How can an antibody hold a surface where greasy side chains, exposed backbone and charges of both signs lie side by side? This site on a phage tail protein from Pseudomonadota poses that problem: covering its nonpolar groups also takes water from polar neighbours, which then need new partners. All structures and binding outcomes here are computed, not measured.

Target sequence: MAIINNIRTVSVPSIGKLPLGDKPGTFTPSGIKREHKAGRLAEDGGHTETSVPAKLELSINLLGGVDILAINAVDNEDVTVRLADGHVHLMSQAFVTEPIPVGDGEGKITIMANTSEQIS

Starting antibody Fv: VH: EVQLVESGAEVKKPGSSVKVSCKASGDTSRSSRISWVRQAPGQGLEWMGGILRKIGKANYAQKFQGRVTITADESTSTAYMELSSLRSEDTAVYYCARLPTHTYSSSDGYIGTGVWGQGTTVTVSS VL: QSALTQPASVSGSLGQSVTISCTGSSSDFGDEYDLSWYQQHPGKAPNLMIYDDLRGSGVSNRFSGSKSGNTASLTISGLQAEDEADYYCSSRQFKGPWVFGGGTKLTVL

Binder residues are marked HC (heavy chain) or LC (light chain), and unmarked residues belong to the target. Numbering runs sequentially along each chain, without an antibody scheme.

In the starting design, HC S31 makes a backbone hydrogen bond with S14 and touches E77, HC L52 rests on S14 and A70, and LC F94 lies among I15, P19, V66 and I71. Does HC S31R/HC L52D/LC F94I outperform the start?

Prediction: No, it underperforms by a wide margin. It has no reliable bound structure, and the blame cannot be divided among the changes.

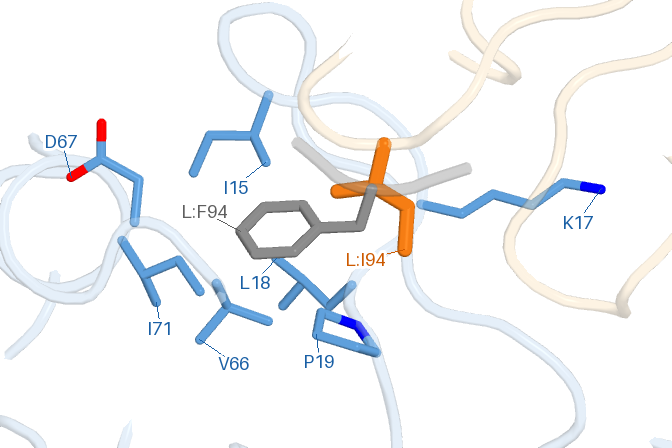
LC F94I, with the old side chain gray, the new one orange and target residues, including I15, P19, V66 and I71, blue. Throughout, dashed lines are the polar contacts of just the one model drawn; the text counts only contacts that most of the models share.

In CDR-H3, HC T101 hydrogen-bonds to the P13 backbone and fits against P13, I15 and G16. LC E32 only grazes K17 and L18. Where does HC T101R/LC E32V land relative to the start?

Prediction: Far below it. The binder's placement is uncertain. Arginine may be too large for threonine's close fit, though the valine could also contribute.

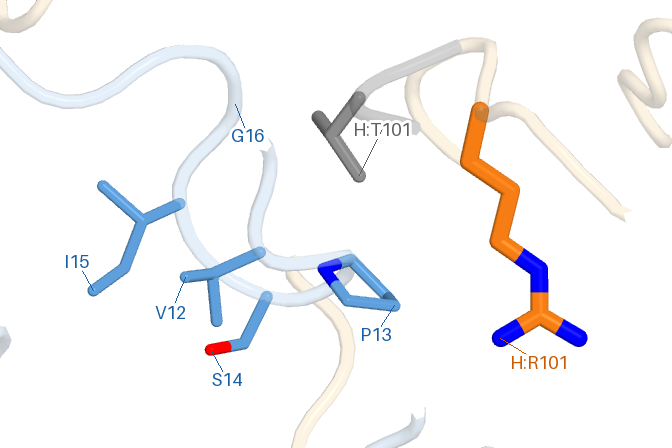
HC T101R beside target P13, I15 and G16.

HC S32, in CDR-H1, has no lasting contact with the target. Is HC S32Y a better binder, a worse binder or equivalent?

Prediction: A better binder, and the change is kept. The tyrosine lies against P13, and an aromatic face on a proline ring plausibly supplies packing that serine cannot. HC K54 also gains contact with A73, while HC T101 leaves I15.

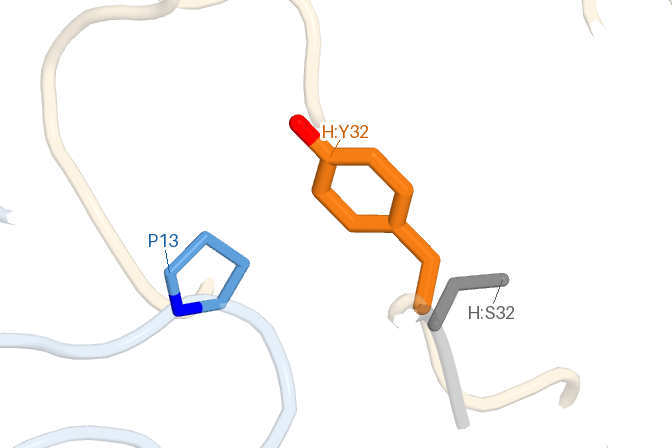
HC S32Y beside target P13.

HC S31 still meets S14 and E77, while LC D31, in CDR-L1, forms a salt bridge with R8 and a backbone hydrogen bond to K17. Does HC S31D/LC D31F outperform the best design so far?

Prediction: No, it underperforms. No dependable structure emerges, but placing an acid near E77 and removing the partner of R8 could each be costly.

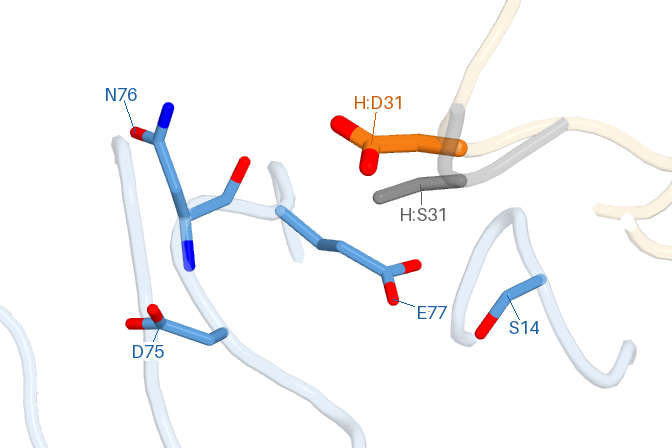
HC S31D near target S14, D75, N76 and E77.

HC L52 touches S14, HC S106 hydrogen-bonds to D78, and the framework residue LC Y51 skims S11 and K17. Where does HC L52V/HC S106D/LC Y51N land?

Prediction: Far below the best design so far. Its contacts cannot be read with confidence. Repulsion between the new aspartate and D78 is one possible cause, and the shorter reach of valine another.

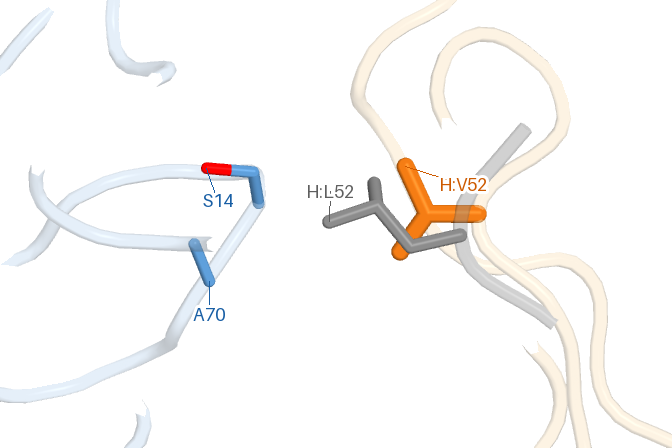
HC L52V laid onto the earlier design's pose, near target S14 and A70.

Next to HC S106 in CDR-H3, HC S107 only brushes D78. Evaluate HC L52Q/S106K/S107R, which also replaces the leucine on S14: better, worse or equivalent?

Prediction: A worse binder. The lysine keeps a backbone bond to D78, touches L90 and pairs with E117, but the glutamine and arginine hardly reach the target. HC S31 and HC R33 lose their hydrogen bonds to S14, and HC K54 its salt bridge with E77. These losses may outweigh the new charge pair.

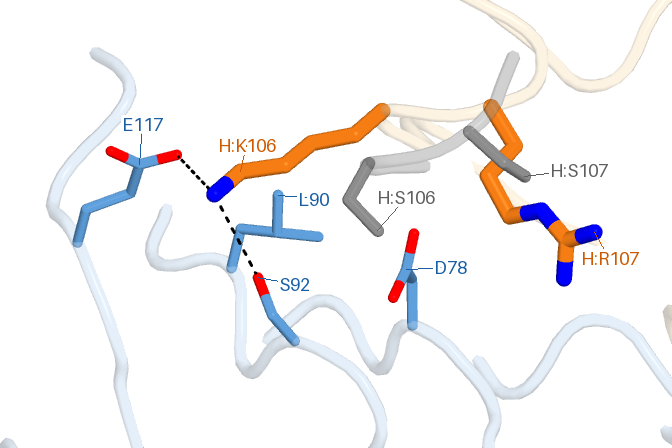
HC S106K/S107R with target D78, L90 and E117.

HC K54, in CDR-H2, bonds to the backbone of A73 and D75 and pairs with E77. HC H102 rests on P13, and LC Y33 makes a backbone hydrogen bond to K17. Does HC K54W/HC H102F/LC Y33D outperform the best design so far?

Prediction: No, it falls far short, with no trustworthy bound arrangement. Tryptophan cannot supply lysine's charge, although any of the changes could be responsible.

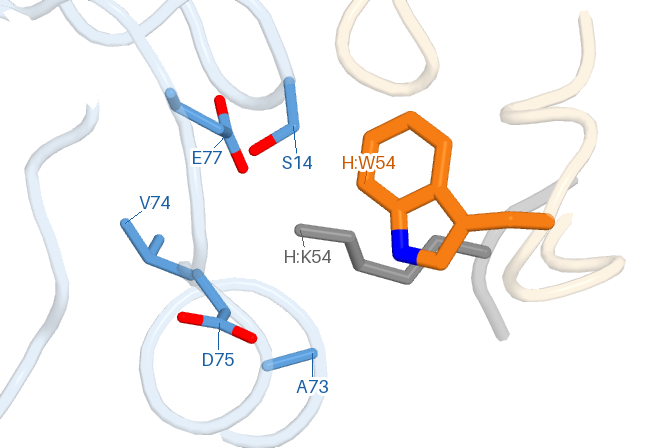
HC K54W laid onto the earlier design's pose, near target A73, D75 and E77.

HC R33, in CDR-H1, donates a hydrogen bond to the S14 backbone. Where does HC R33A alone land?

Prediction: Far below the best design so far. The complex is poorly defined. Alanine's side chain cannot donate that bond, which suggests that this design depends on arginine holding the target's backbone.

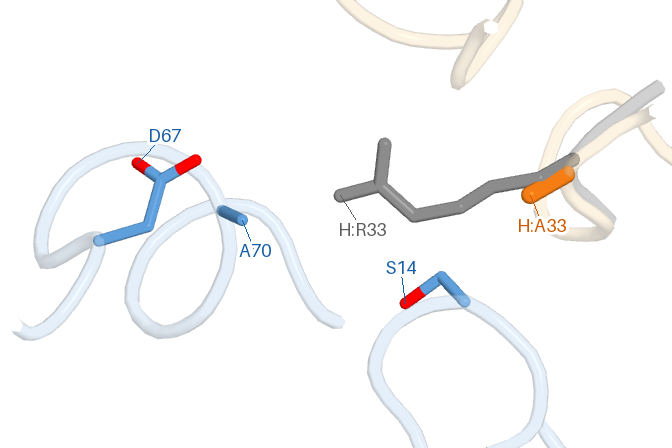
HC R33A near target S14, D67 and A70.

HC L52 sits in CDR-H2 against S14. Is HC L52I, which merely rearranges the same atoms, better, worse or equivalent?

Prediction: A much worse binder, with no settled placement. Isoleucine is similarly greasy but branches closer to the backbone, so shape probably matters here. That fits the setbacks with aspartate, valine and glutamine, though those come with other changes.

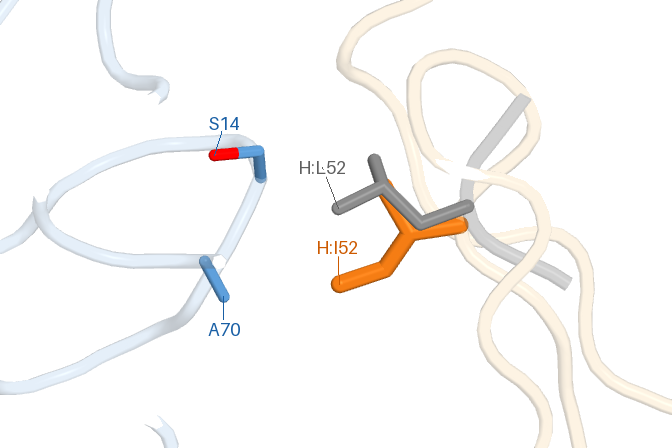
HC L52I beside target S14 and A70.

LC D31 pairs with R8 and bonds through its backbone to K17. Does LC D31E outperform the best design so far?

Prediction: No, they perform alike, and aspartate stays. Glutamate preserves both interactions and adds packing against R8, while LC K95 loses its bond to G65. Either acid seems able to serve the flexible arginine.

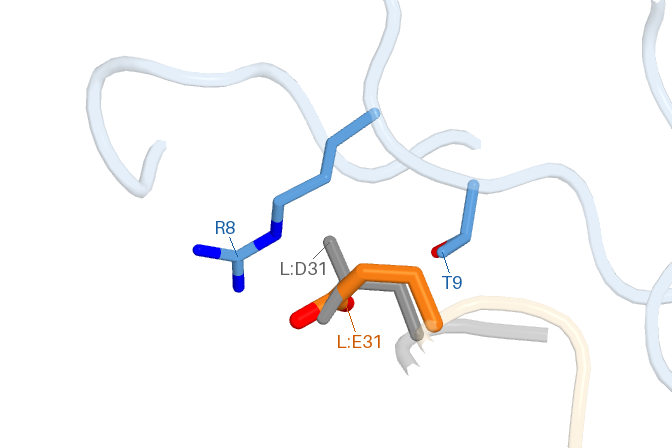
LC D31E beside target R8 and T9.

HC T101 bonds to the P13 backbone and touches G16, HC H102 leans on P13, and HC S107 grazes D78. Where does HC T101S/H102L/S107G land?

Prediction: On par with the best design so far, so it is not adopted. Serine touches P13 without the hydrogen bond, leucine reaches T80 and I119, and glycine makes no stable contact. Gains and losses, here and elsewhere in the interface, appear to cancel.

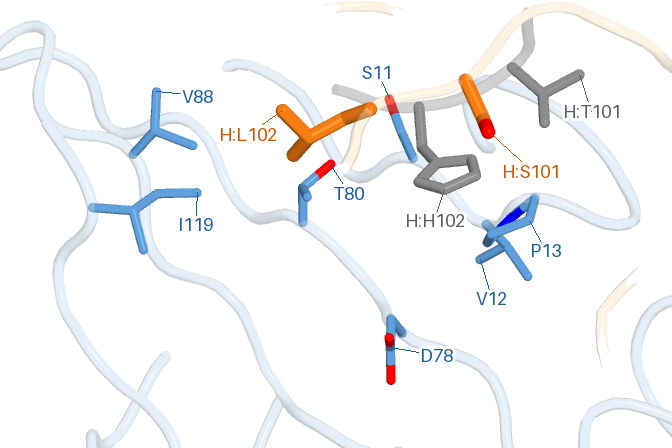
HC T101S/H102L with target P13, T80 and I119.

LC Y33, in CDR-L1, meets K17 through a backbone hydrogen bond. Evaluate LC Y33E: better, worse or equivalent?

Prediction: A worse binder. The glutamate scarcely contacts K17 and the bond disappears, even though LC E32 gains contacts with P19 and L20. Tyrosine may position the backbone in a way that an attractive charge cannot replace.

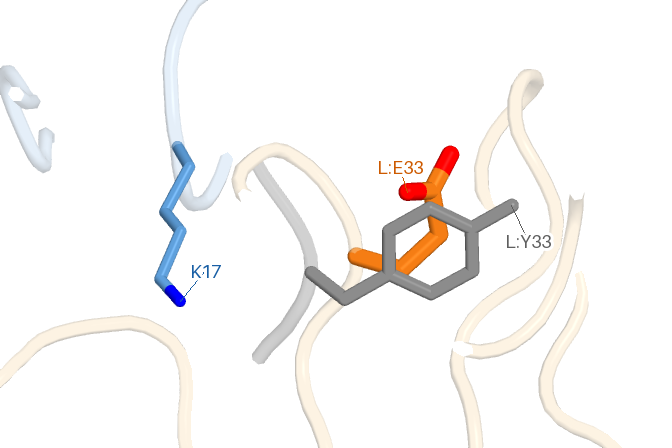
LC Y33E beside target K17.

LC K95, in CDR-L3, touches G65 and hydrogen-bonds to its backbone. Does LC K95L outperform the best design so far?

Prediction: Yes, and it is carried forward. Leucine settles against I15 and D67 as the binder shifts. HC R30 gains a salt bridge with D78, while HC Y32 leaves P13 and HC S31 loses its bond to S14. Covering nonpolar I15 is a likely benefit, though the wider rearrangement may matter too.

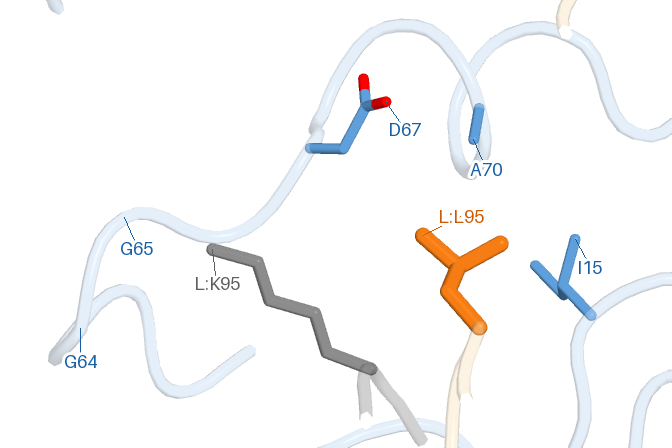
LC K95L with target I15, G65 and D67.

HC S31 now only skims S14, D75 and E77. Where does HC S31N land relative to the best design so far?

Prediction: On par, so serine stays. Asparagine rests against E77 and HC H102 gains a hydrogen bond to T80, but these additions bring no clear advantage.

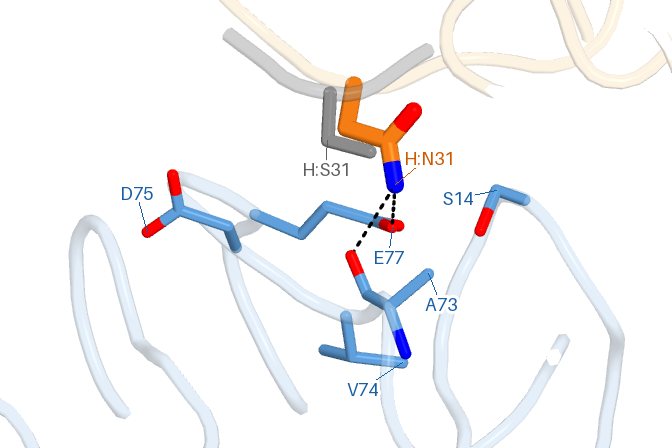
HC S31N near target S14, D75 and E77.

Like HC S31, HC H102 is only loosely engaged, brushing D78, and LC Q93 has no persistent contact. Is HC S31N/HC H102P/LC Q93Y better, worse or equivalent?

Prediction: A better binder, and all three changes are kept. Asparagine meets E77, proline fits against S11 and T80, and tyrosine covers P19, although HC R30 loses its salt bridge. Since the asparagine alone is neutral, the gain probably involves the proline, the tyrosine or both.

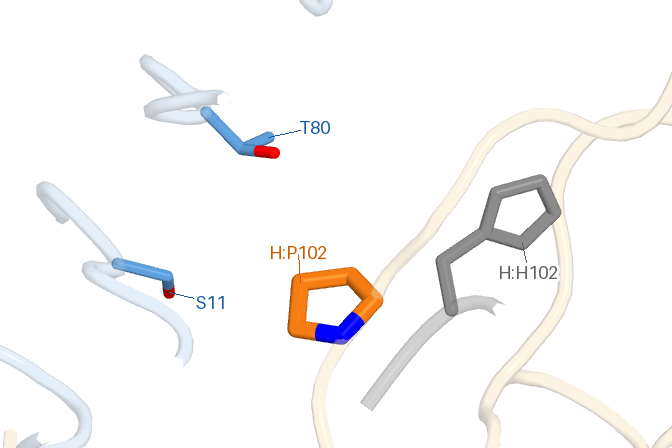
HC H102P near target S11 and T80, with the old binder laid onto the new pose.

HC K54 bonds to the A73 backbone, LC D31 pairs with R8, and LC F94 nestles among I15, L18, P19, V66 and I71. Does HC K54H/LC D31Y/LC F94Q outperform the best design so far?

Prediction: No, it underperforms badly. The binder shifts, histidine loses hold of the target, and tyrosine trades the R8 salt bridge for a hydrogen bond. Glutamine retains only P19. Uncovering the hydrophobic patch is probably costly, but its share is not isolated.

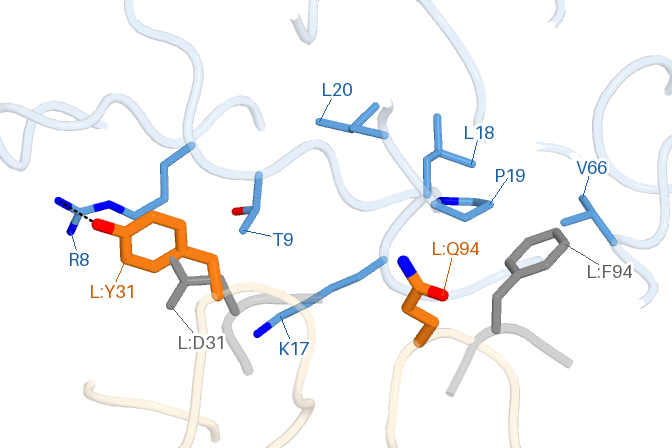
LC D31Y/F94Q with target R8, T9, K17, P19 and V66.

HC R33 now just grazes S14, and HC L99, in CDR-H3, has no stable target contact. Where does HC R33A/L99R land?

Prediction: Above the best design so far, and both changes are kept. The new arginine hydrogen-bonds to the I15 backbone and lies along I15 and G16, while alanine still grazes S14. HC R33A alone is very damaging in the earlier design, but here the old arginine's bond is already gone, and HC R99 may take over its role.

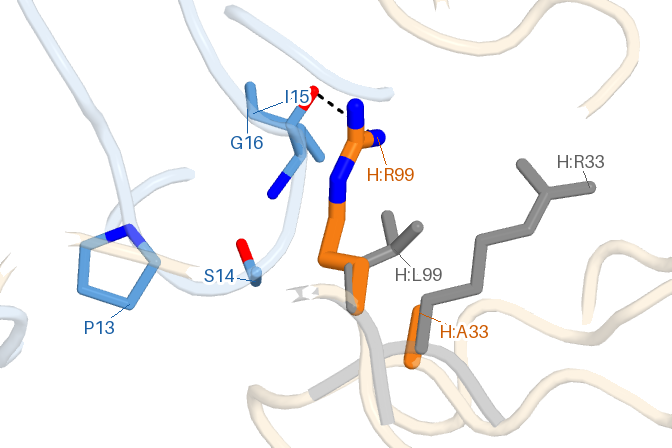
HC R33A/L99R with target P13, S14, I15 and G16.

This is the best design overall, predicted to bind far better than the start. It carries HC S31N/S32Y/R33A/L99R/H102P and LC Q93Y/K95L.

Final sequence: VH: EVQLVESGAEVKKPGSSVKVSCKASGDTSRNYAISWVRQAPGQGLEWMGGILRKIGKANYAQKFQGRVTITADESTSTAYMELSSLRSEDTAVYYCARRPTPTYSSSDGYIGTGVWGQGTTVTVSS VL: QSALTQPASVSGSLGQSVTISCTGSSSDFGDEYDLSWYQQHPGKAPNLMIYDDLRGSGVSNRFSGSKSGNTASLTISGLQAEDEADYYCSSRYFLGPWVFGGGTKLTVL

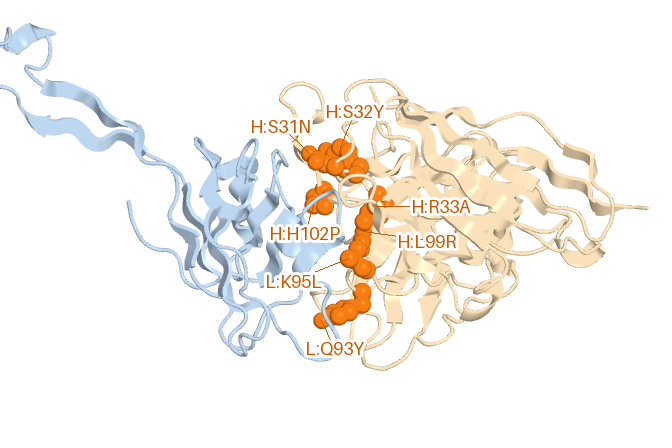
The final complex, with the target pale blue, the binder pale orange and side chains that differ from the start as orange spheres.

The predictions favor nonpolar cover around target I15: phenylalanine at LC 94, which also reaches P19, V66 and I71, and leucines at LC 95 and HC 52. They favor an arginine that reaches the S14 or I15 backbone, from HC 33 or HC 99 depending on the surrounding design. Tyrosine is preferred to serine at HC 32, and compact residues at HC 101 and HC 102 suit P13 and S11. HC Y104 and HC Y110 cover the patch around I119, though neither is varied.

Around this core, the favored designs match charges: an acid at LC 31 for R8, LC D52 and LC D53 for K17 and R82, and lysines at HC 54 and HC 57 for D75 and D67. The clearest things to avoid are isoleucine at HC 52, glutamate in place of LC Y33, and removing a backbone-binding arginine without a substitute. Less certainly, because the changes come in groups, the predictions discourage bulk at HC 101, acids facing E77 or D78, and giving up HC K54 or the ring of LC F94.